# Minibinder design against a Rhodospirillales heat-shock protein

The target was a heat-shock protein from Rhodospirillales, possibly a single domain of it.

Target sequence: MAAGGDEDRDWQRLDKWLWCARVAKTRADCSRLVARGAVRLNRQPVDKPHAKLRPGDVMTLALGGPERGSVRVWRILALAGRRGPAPEARALYEDLTEPPPGAPPPAAP

Starting minibinder: QYSARRLYKLLSEHFPSEKSEASYRILREMKRLKKAGKEGKRFRKLERKAMRAMKNGDELDRRFMRELIRNL

The two are predicted to dock like this:
């Protein structure tokens, strides 16, 4: 049977995770982003801010507005314990989208 | 700029397999034309075809396709 409480579960509310990942400044903005269809999980549209997010999920996410924004594809690496500084937030996911043009060349093998 | 392998992976993560395969064929040809310096009428026709395939999709689908095209 289950051995632990909530901190042992393998999922987190999508809106909380997005806020911890610093996708938006407030939890409410993250909830609105989900509700307006800016997120897809594992190829399925998501419109419920309380949807369950798990490590290993793949998310498509529209960032910013239609004119100045971008679309990213992230693989979720970890659930968030808190909304920490930016380097901690970036460790929560792997950006599967390639760097934008003009990035420094990769190191030779 | 996305390699062909990266394009396929991103499409497969976002769309079901049938739509991923159809979209990949269009984007691969567009990438070939761009690499050959042929971003003319045929390239633009394929771009419109790719975007029309998103006509009944949501805003995220259209923005996703636009992002891929921008980074061919």
């Amino acid at each position: 049977m289950a051995a632990g409480g909530d901190e042992d579960r393998d999922w987190q509310r999508l809106d909380k995770w997005l806020w911890c990942a610093r996708v938006a400044k407030t939890r409410a903005d993250c909830s609105r982003l989900v509700a307006r269809g800016a997120v897809r999980l594992n190829r399925q549209p998501v419109d419920k801010p309380h949807a369950k997010l798990r490590p290993g999920d793949v998310m498509t996410l529209a960032l910013g507005g239609p004119e100045r924004g971008s679309v990213r594809v992230w693989r979720i690496l970890a659930l968030a314990g808190r909304r920490g500084p930016a380097p901690e937030a970036r460790a929560l996911y792997e950006d599967l989208t390639e760097p934008p043009p003009g990035a420094p060349p990769p190191a030779a093998p | 700029q996305y390699s062909a392998r990266r394009l396929y992976k991103l499409l497969s993560e976002h769309f079901p397999s049938e739509k991923s395969e159809a979209s990949y064929r269009i984007l691969r040809e567009m990438k070939r034309l761009k690499k050959a310096g042929k971003e003319g009428k045929r390239f633009r026709k394929l771009e419109r075809k790719a975007m029309r395939a998103m006509k009944n999709g949501d805003e995220l689908d259209r923005r996703f396709m636009r992002e891929l095209i921008r980074n061919l």

All structures and binding outcomes here came from computational prediction, and none was measured experimentally.

## 1. Positions 6 and 60

Substituting R to Q at position 6 (helix 1) and L to T at position 60 (helix 4) sharply decreased predicted affinity relative to the starting design, which remained the reference. Binder R6 had hydrogen-bonded to the target's L96 backbone, and L60 had nestled against target V39, R40, T60 and A62. The variant could not be placed reliably. Small, polar threonine may have covered that largely nonpolar patch poorly, but neither substitution was tested alone.

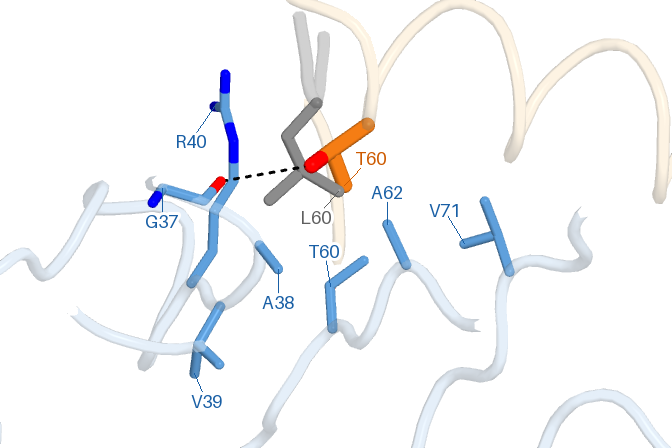
L to T at binder position 60 near target V39, R40, T60 and A62, with the old side chain gray, the new one orange and target residues blue. The close-ups each come from a single predicted structure, whose polar contacts are dashed; the text follows the consensus of the predictions, so the two can differ.

## 2. Position 58

With only D to Q at loop position 58, the design ranked far lower and was dropped. Binder D58 had formed a salt bridge with target R40, which neutral glutamine cannot do. No dependable pose emerged, however, so it was unclear whether that loss caused the decline.

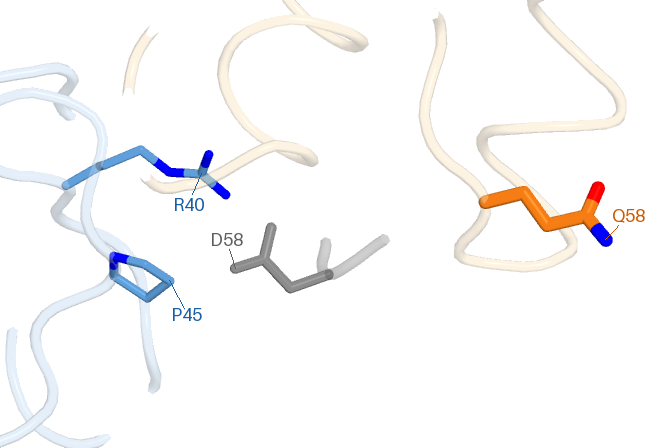
D to Q at position 58, overlaid on the reference pose near target R40 and P45.

## 3. Positions 10, 58 and 70

This design combined L to F at position 10, D to K at position 58 and R to Y at position 70. It underperformed badly in silico and was discarded, its placement uncertain. Binder L10, in helix 1, had rested against target V73, L96 and T97, while R70, in helix 4, had only grazed target G69. Phenylalanine may have crowded the first site, and lysine at 58 may have been repelled by target R40.

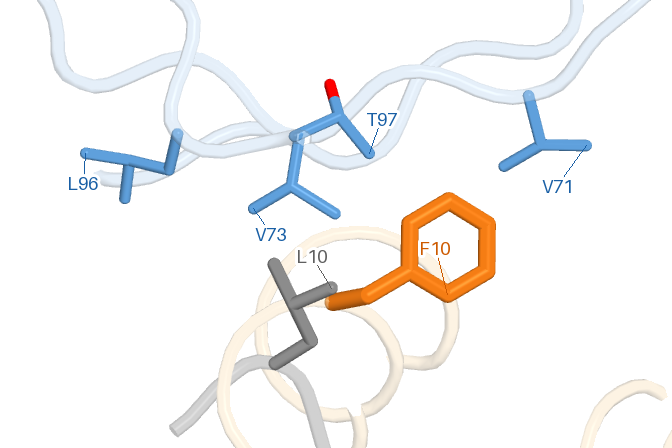
L to F at position 10, overlaid on the reference pose near target V71, V73, L96 and T97.

## 4. Positions 6 and 56

The design with R to K at position 6 and N to G at position 56 ranked higher and became the reference. Binder K6 kept arginine's charge and its hydrogen bond to the target's L96 backbone. Loop position 56 had no stable target contact before or after. Glycine may have eased the loop's turn, but the contacts did not explain the gain.

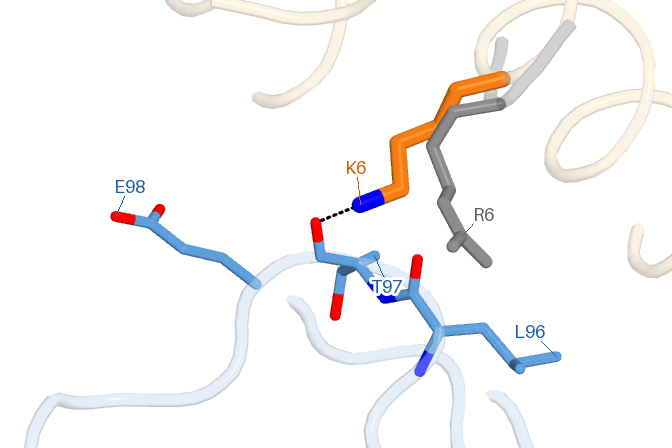
R to K at position 6 beside target L96, T97 and E98.

## 5. Positions 6 and 13

Predicted affinity decreased with K to R at position 6 and E to I at position 13, both in helix 1, so neither was kept. Binder R6 bonded to the backbone of target E98 as well as L96. I13 retained glutamate's packing on target V58, reached V73 and made a backbone hydrogen bond to R43. Meanwhile, binder L10 lost its packing on target L96, suggesting that the new contacts came at the cost of the helix's fit.

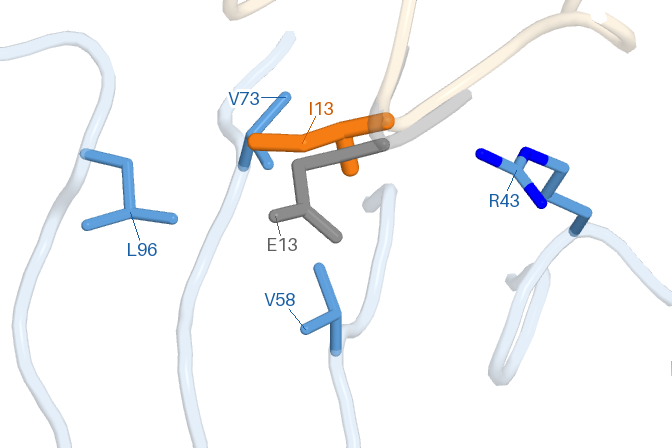
E to I at position 13 among target R43, V58, V73 and L96.

## 6. Position 16

A single substitution, P to D at position 16, outperformed the reference in silico and was carried forward. In the loop after helix 1, both residues only brushed target R43. A negative charge near that arginine, or a freer backbone, could have helped, although no salt bridge appeared.

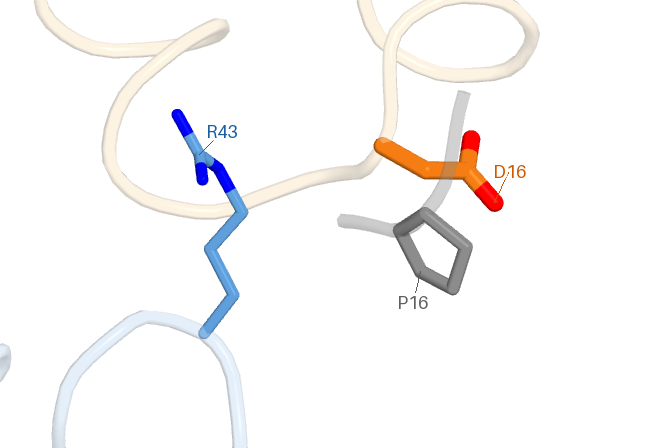
P to D at position 16 near target R43.

## 7. Positions 13, 59 and 67

Together, E to D at position 13, E to Q at position 59 and E to D at position 67 were far inferior by the score, and the reference stood. The shorter binder D13 no longer packed firmly on target V58. In helix 4, Q59 lost a faint contact with target P66. Binder E67 had packed on target S70 and V71, hydrogen-bonded to the V71 backbone and formed a salt bridge with R72, whereas D67 kept only the V71 packing.

Binder Y2, L10 and R63 also lost contacts with target T97, L96 and P66, respectively, suggesting a widespread loosening.

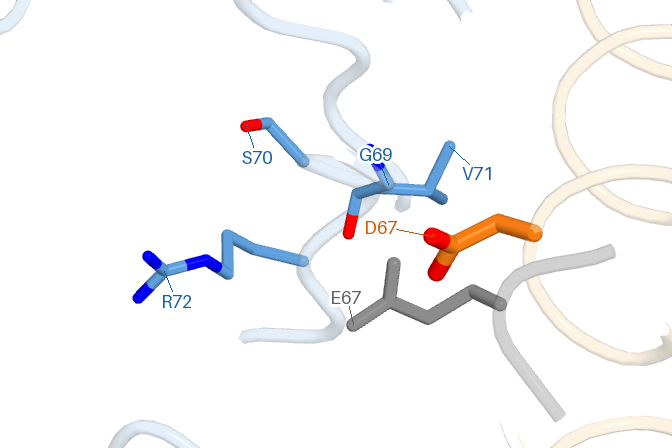
E to D at position 67 beside target S70, V71 and R72.

## 8. Positions 9, 58 and 67

The combination of K to E at position 9, D to N at position 58 and E to F at position 67 ranked about level with the reference and was not adopted. In helix 1, binder K9 had packed on target L96 but lay near the like-charged R75, while E9 made no lasting contact. N58 gave up the salt bridge with target R40. F67 traded glutamate's polar bonds for packing on target V71 and T97, and binder F64 lost its contact with V71. Gains and losses may have cancelled, and the position 58 salt bridge appeared dispensable here.

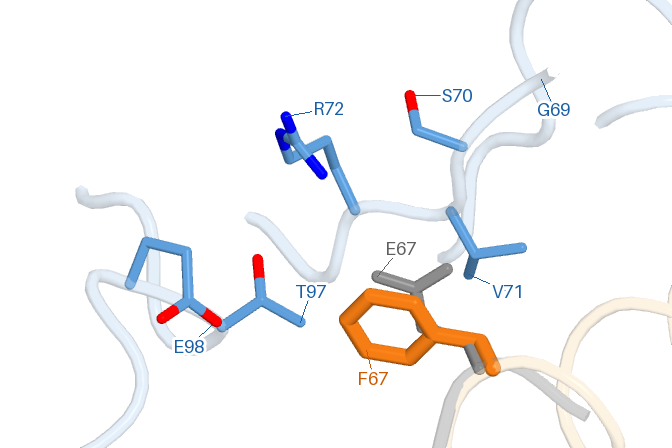
E to F at position 67 near target V71, R72 and T97.

## 9. Positions 58, 63 and 67

Predicted affinity fell steeply with D to R at position 58, R to N at position 63 and E to F at position 67, and all were rejected. Binder R58 exchanged target R40 for a salt bridge with D47 and packing on P45. In helix 4, binder R63 had hydrogen-bonded to the backbone of target L63, G64 and G65 and packed on P66, contacts the shorter N63 lost. Binder F15 also lost its backbone bond to target R43.

F67 again met target V71 and T97. Since design 8 had tolerated it, positions 58 and 63 were the likelier causes.

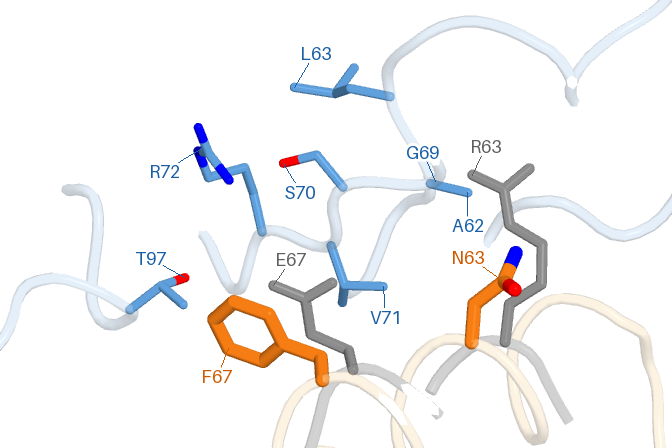
R to N at position 63 and E to F at position 67 near target A62, L63, V71 and T97.

## 10. Positions 6, 9 and 60

Carrying K to E at position 6, K to Q at position 9 and L to W at position 60, this design ranked much lower and was set aside. Its binding mode was unresolved. Glutamate cannot donate the hydrogen bonds that binder K6 had made to the target's L96 and E98 backbone, and tryptophan may have overfilled the patch by target V39 and A62. Glutamine's effect at position 9 could not be separated.

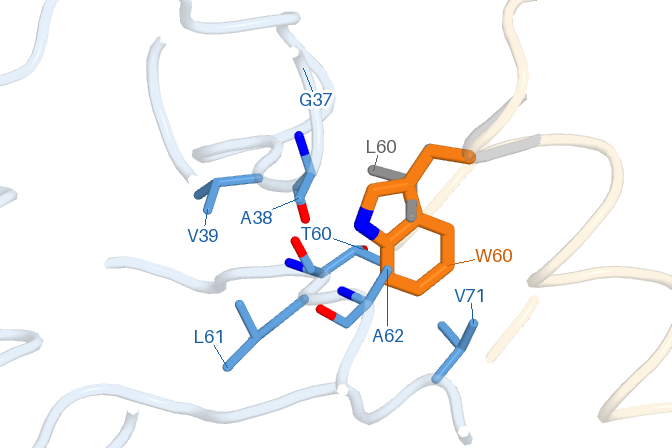
L to W at position 60, overlaid on the reference pose near target V39, T60 and A62.

## 11. Positions 9, 13 and 67

The design with K to L at position 9, E to A at position 13 and E to H at position 67 was superior by the score and became the reference. Binder L9 had no persistent target contact, A13 only skimmed target R43, V58 and V73, and H67 retained just the packing on V71. Binder K6 also lost its bond to target E98. Removing the positive charge near target R75 may have helped, as may the helix-forming tendency of leucine and alanine, but no substitution was isolated.

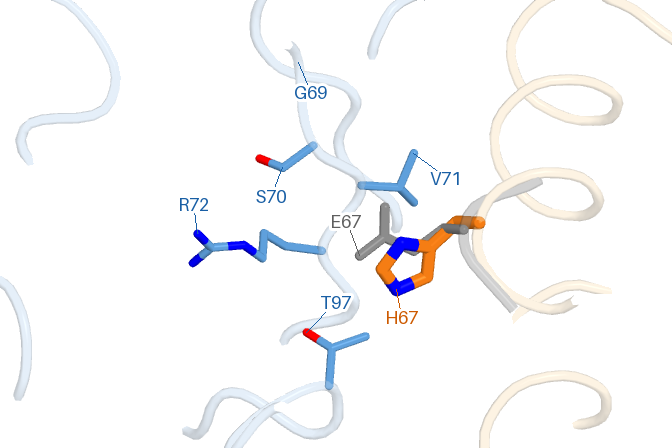
E to H at position 67 beside target S70, V71 and R72.

## 12. Positions 20, 23 and 35

Substituting S to A at positions 20 and 23 and K to E at position 35 left predicted affinity essentially unchanged, and the reference was retained. All lay in binder helix 2 without steady target contact before or after, which probably explained the lack of effect.

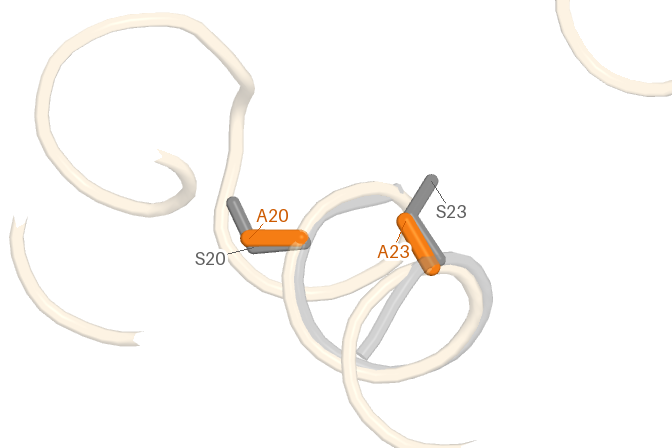
S to A at positions 20 and 23, with no target residue close enough to draw.

## 13. Position 14

On its own, H to L at position 14 underperformed heavily in silico and was not kept. In helix 1, binder H14 had both packed against and hydrogen-bonded to target R40 and T60. Leucine, which has no polar side-chain atoms, made only glancing contact with target R43, T60 and V73, and binder R63 lost its bond to target G64. The site appeared to need histidine's combination of a flat ring and hydrogen bonding.

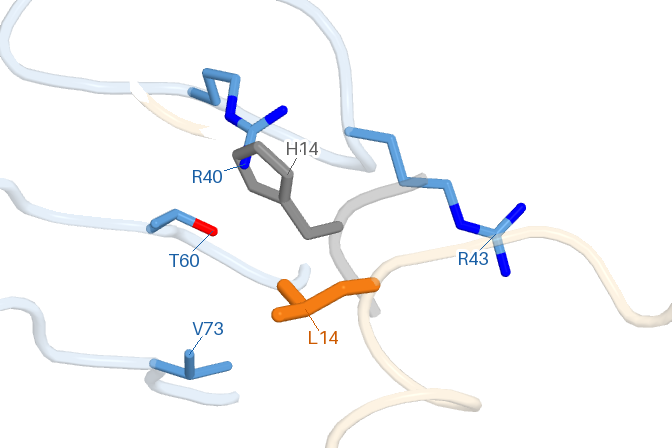
H to L at position 14 among target R40, R43, T60 and V73.

## 14. Positions 10 and 60

Pairing L to V at position 10 with L to F at position 60 produced a far lower-ranking design, which was discarded. It had no trustworthy pose. Valine may have been too short to span target V73, L96 and T97, and phenylalanine too bulky for the patch around target V39 and A62.

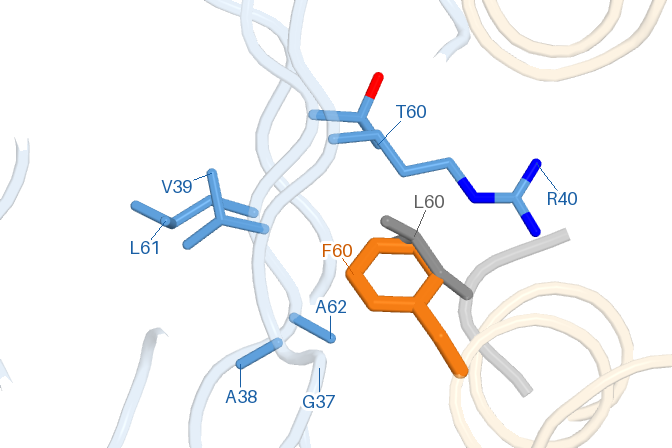
L to F at position 60 near target V39, R40, T60 and A62.

## 15. Positions 10, 60 and 63

With L to F at position 10, L to R at position 60 and R to I at position 63, predicted affinity decreased greatly, so the reference held. The complex could not be modelled with confidence. Both packing leucines were gone, and binder R60 would have put a positive charge beside target R40. Isoleucine also could not reproduce binder R63's hydrogen bonds to the target backbone at L63, G64, G65 and S70.

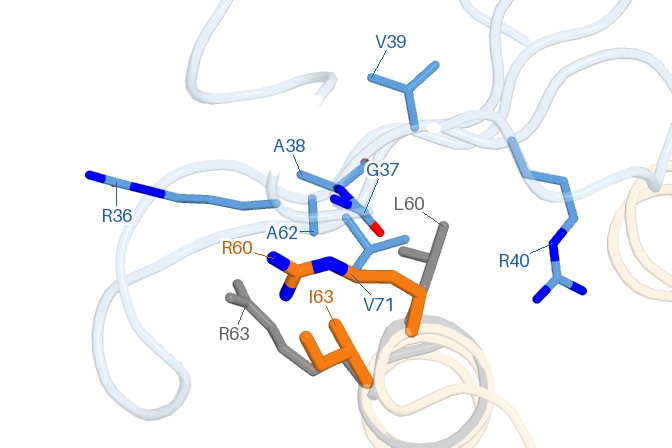
R to I at position 63 and L to R at position 60, overlaid on the reference pose near target V39, R40, A62 and V71.

## 16. Positions 15, 55 and 58

The design with F to M at position 15, K to A at position 55 and D to Q at position 58 performed on a par with the reference in silico and did not replace it. Binder loop residue M15 kept the backbone bond to target R43, and position 55, in helix 3, still had no stable contact. Q58 replaced the salt bridge to target R40 with a hydrogen bond and packed on P45, while binder H14 gained a backbone bond to R40. The contrast with design 2 suggested that glutamine's effect depended on the surrounding sequence.

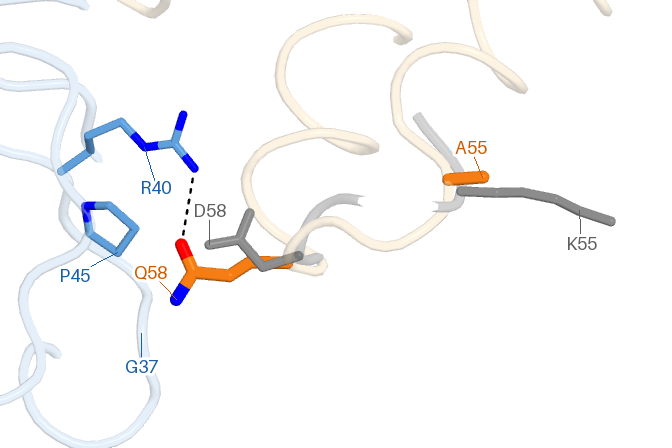
D to Q at position 58 and K to A at position 55, with target G37, R40 and P45.

## The best design

Design 11 was the best overall, ranking far above the start with a confidently predicted interface. It carried K6, L9, A13, D16, G56 and H67.

Final sequence: QYSARKLYLLLSAHFDSEKSEASYRILREMKRLKKAGKEGKRFRKLERKAMRAMKGGDELDRRFMRHLIRNL

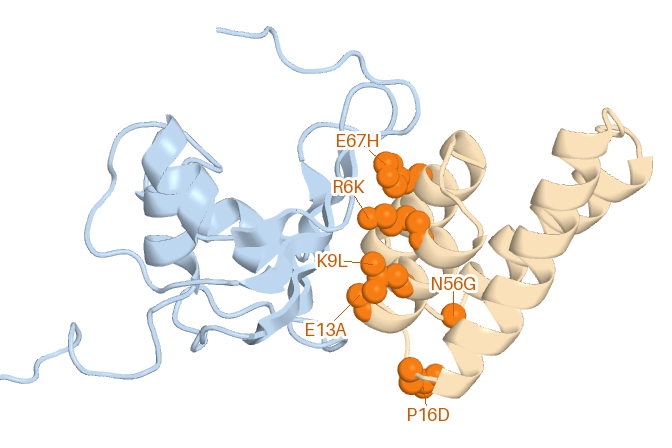
The final complex, with the target pale blue, the binder pale orange and side chains differing from the start as orange spheres.

## What the predictions favored

The predictions favored an interface carried by binder helices 1 and 4 and nearby loops. The clearest requirement was H14, packing and hydrogen bonding against target R40 and T60. Leucine was favored at position 10, facing target V73, L96 and T97, and at position 60, facing V39, R40, T60 and A62. Every design that replaced either leucine ranked far lower, as did those losing R63's reach to the target backbone at L63 to G65, although all carried other substitutions.

Target R40 formed salt bridges with binder D58 and D61, though neutral amides at 58 were tolerated in some combinations. The best design also had lysine at 6 bonding to the target's L96 backbone, aspartate at 16 near target R43, uncharged residues at 9 and 13, and F64 and H67 against target V71.

The predictions argued against positive charge at 58, resizing the packing leucines, and purely nonpolar residues at 14 or 63. Extra contacts alone did not reliably raise predicted affinity.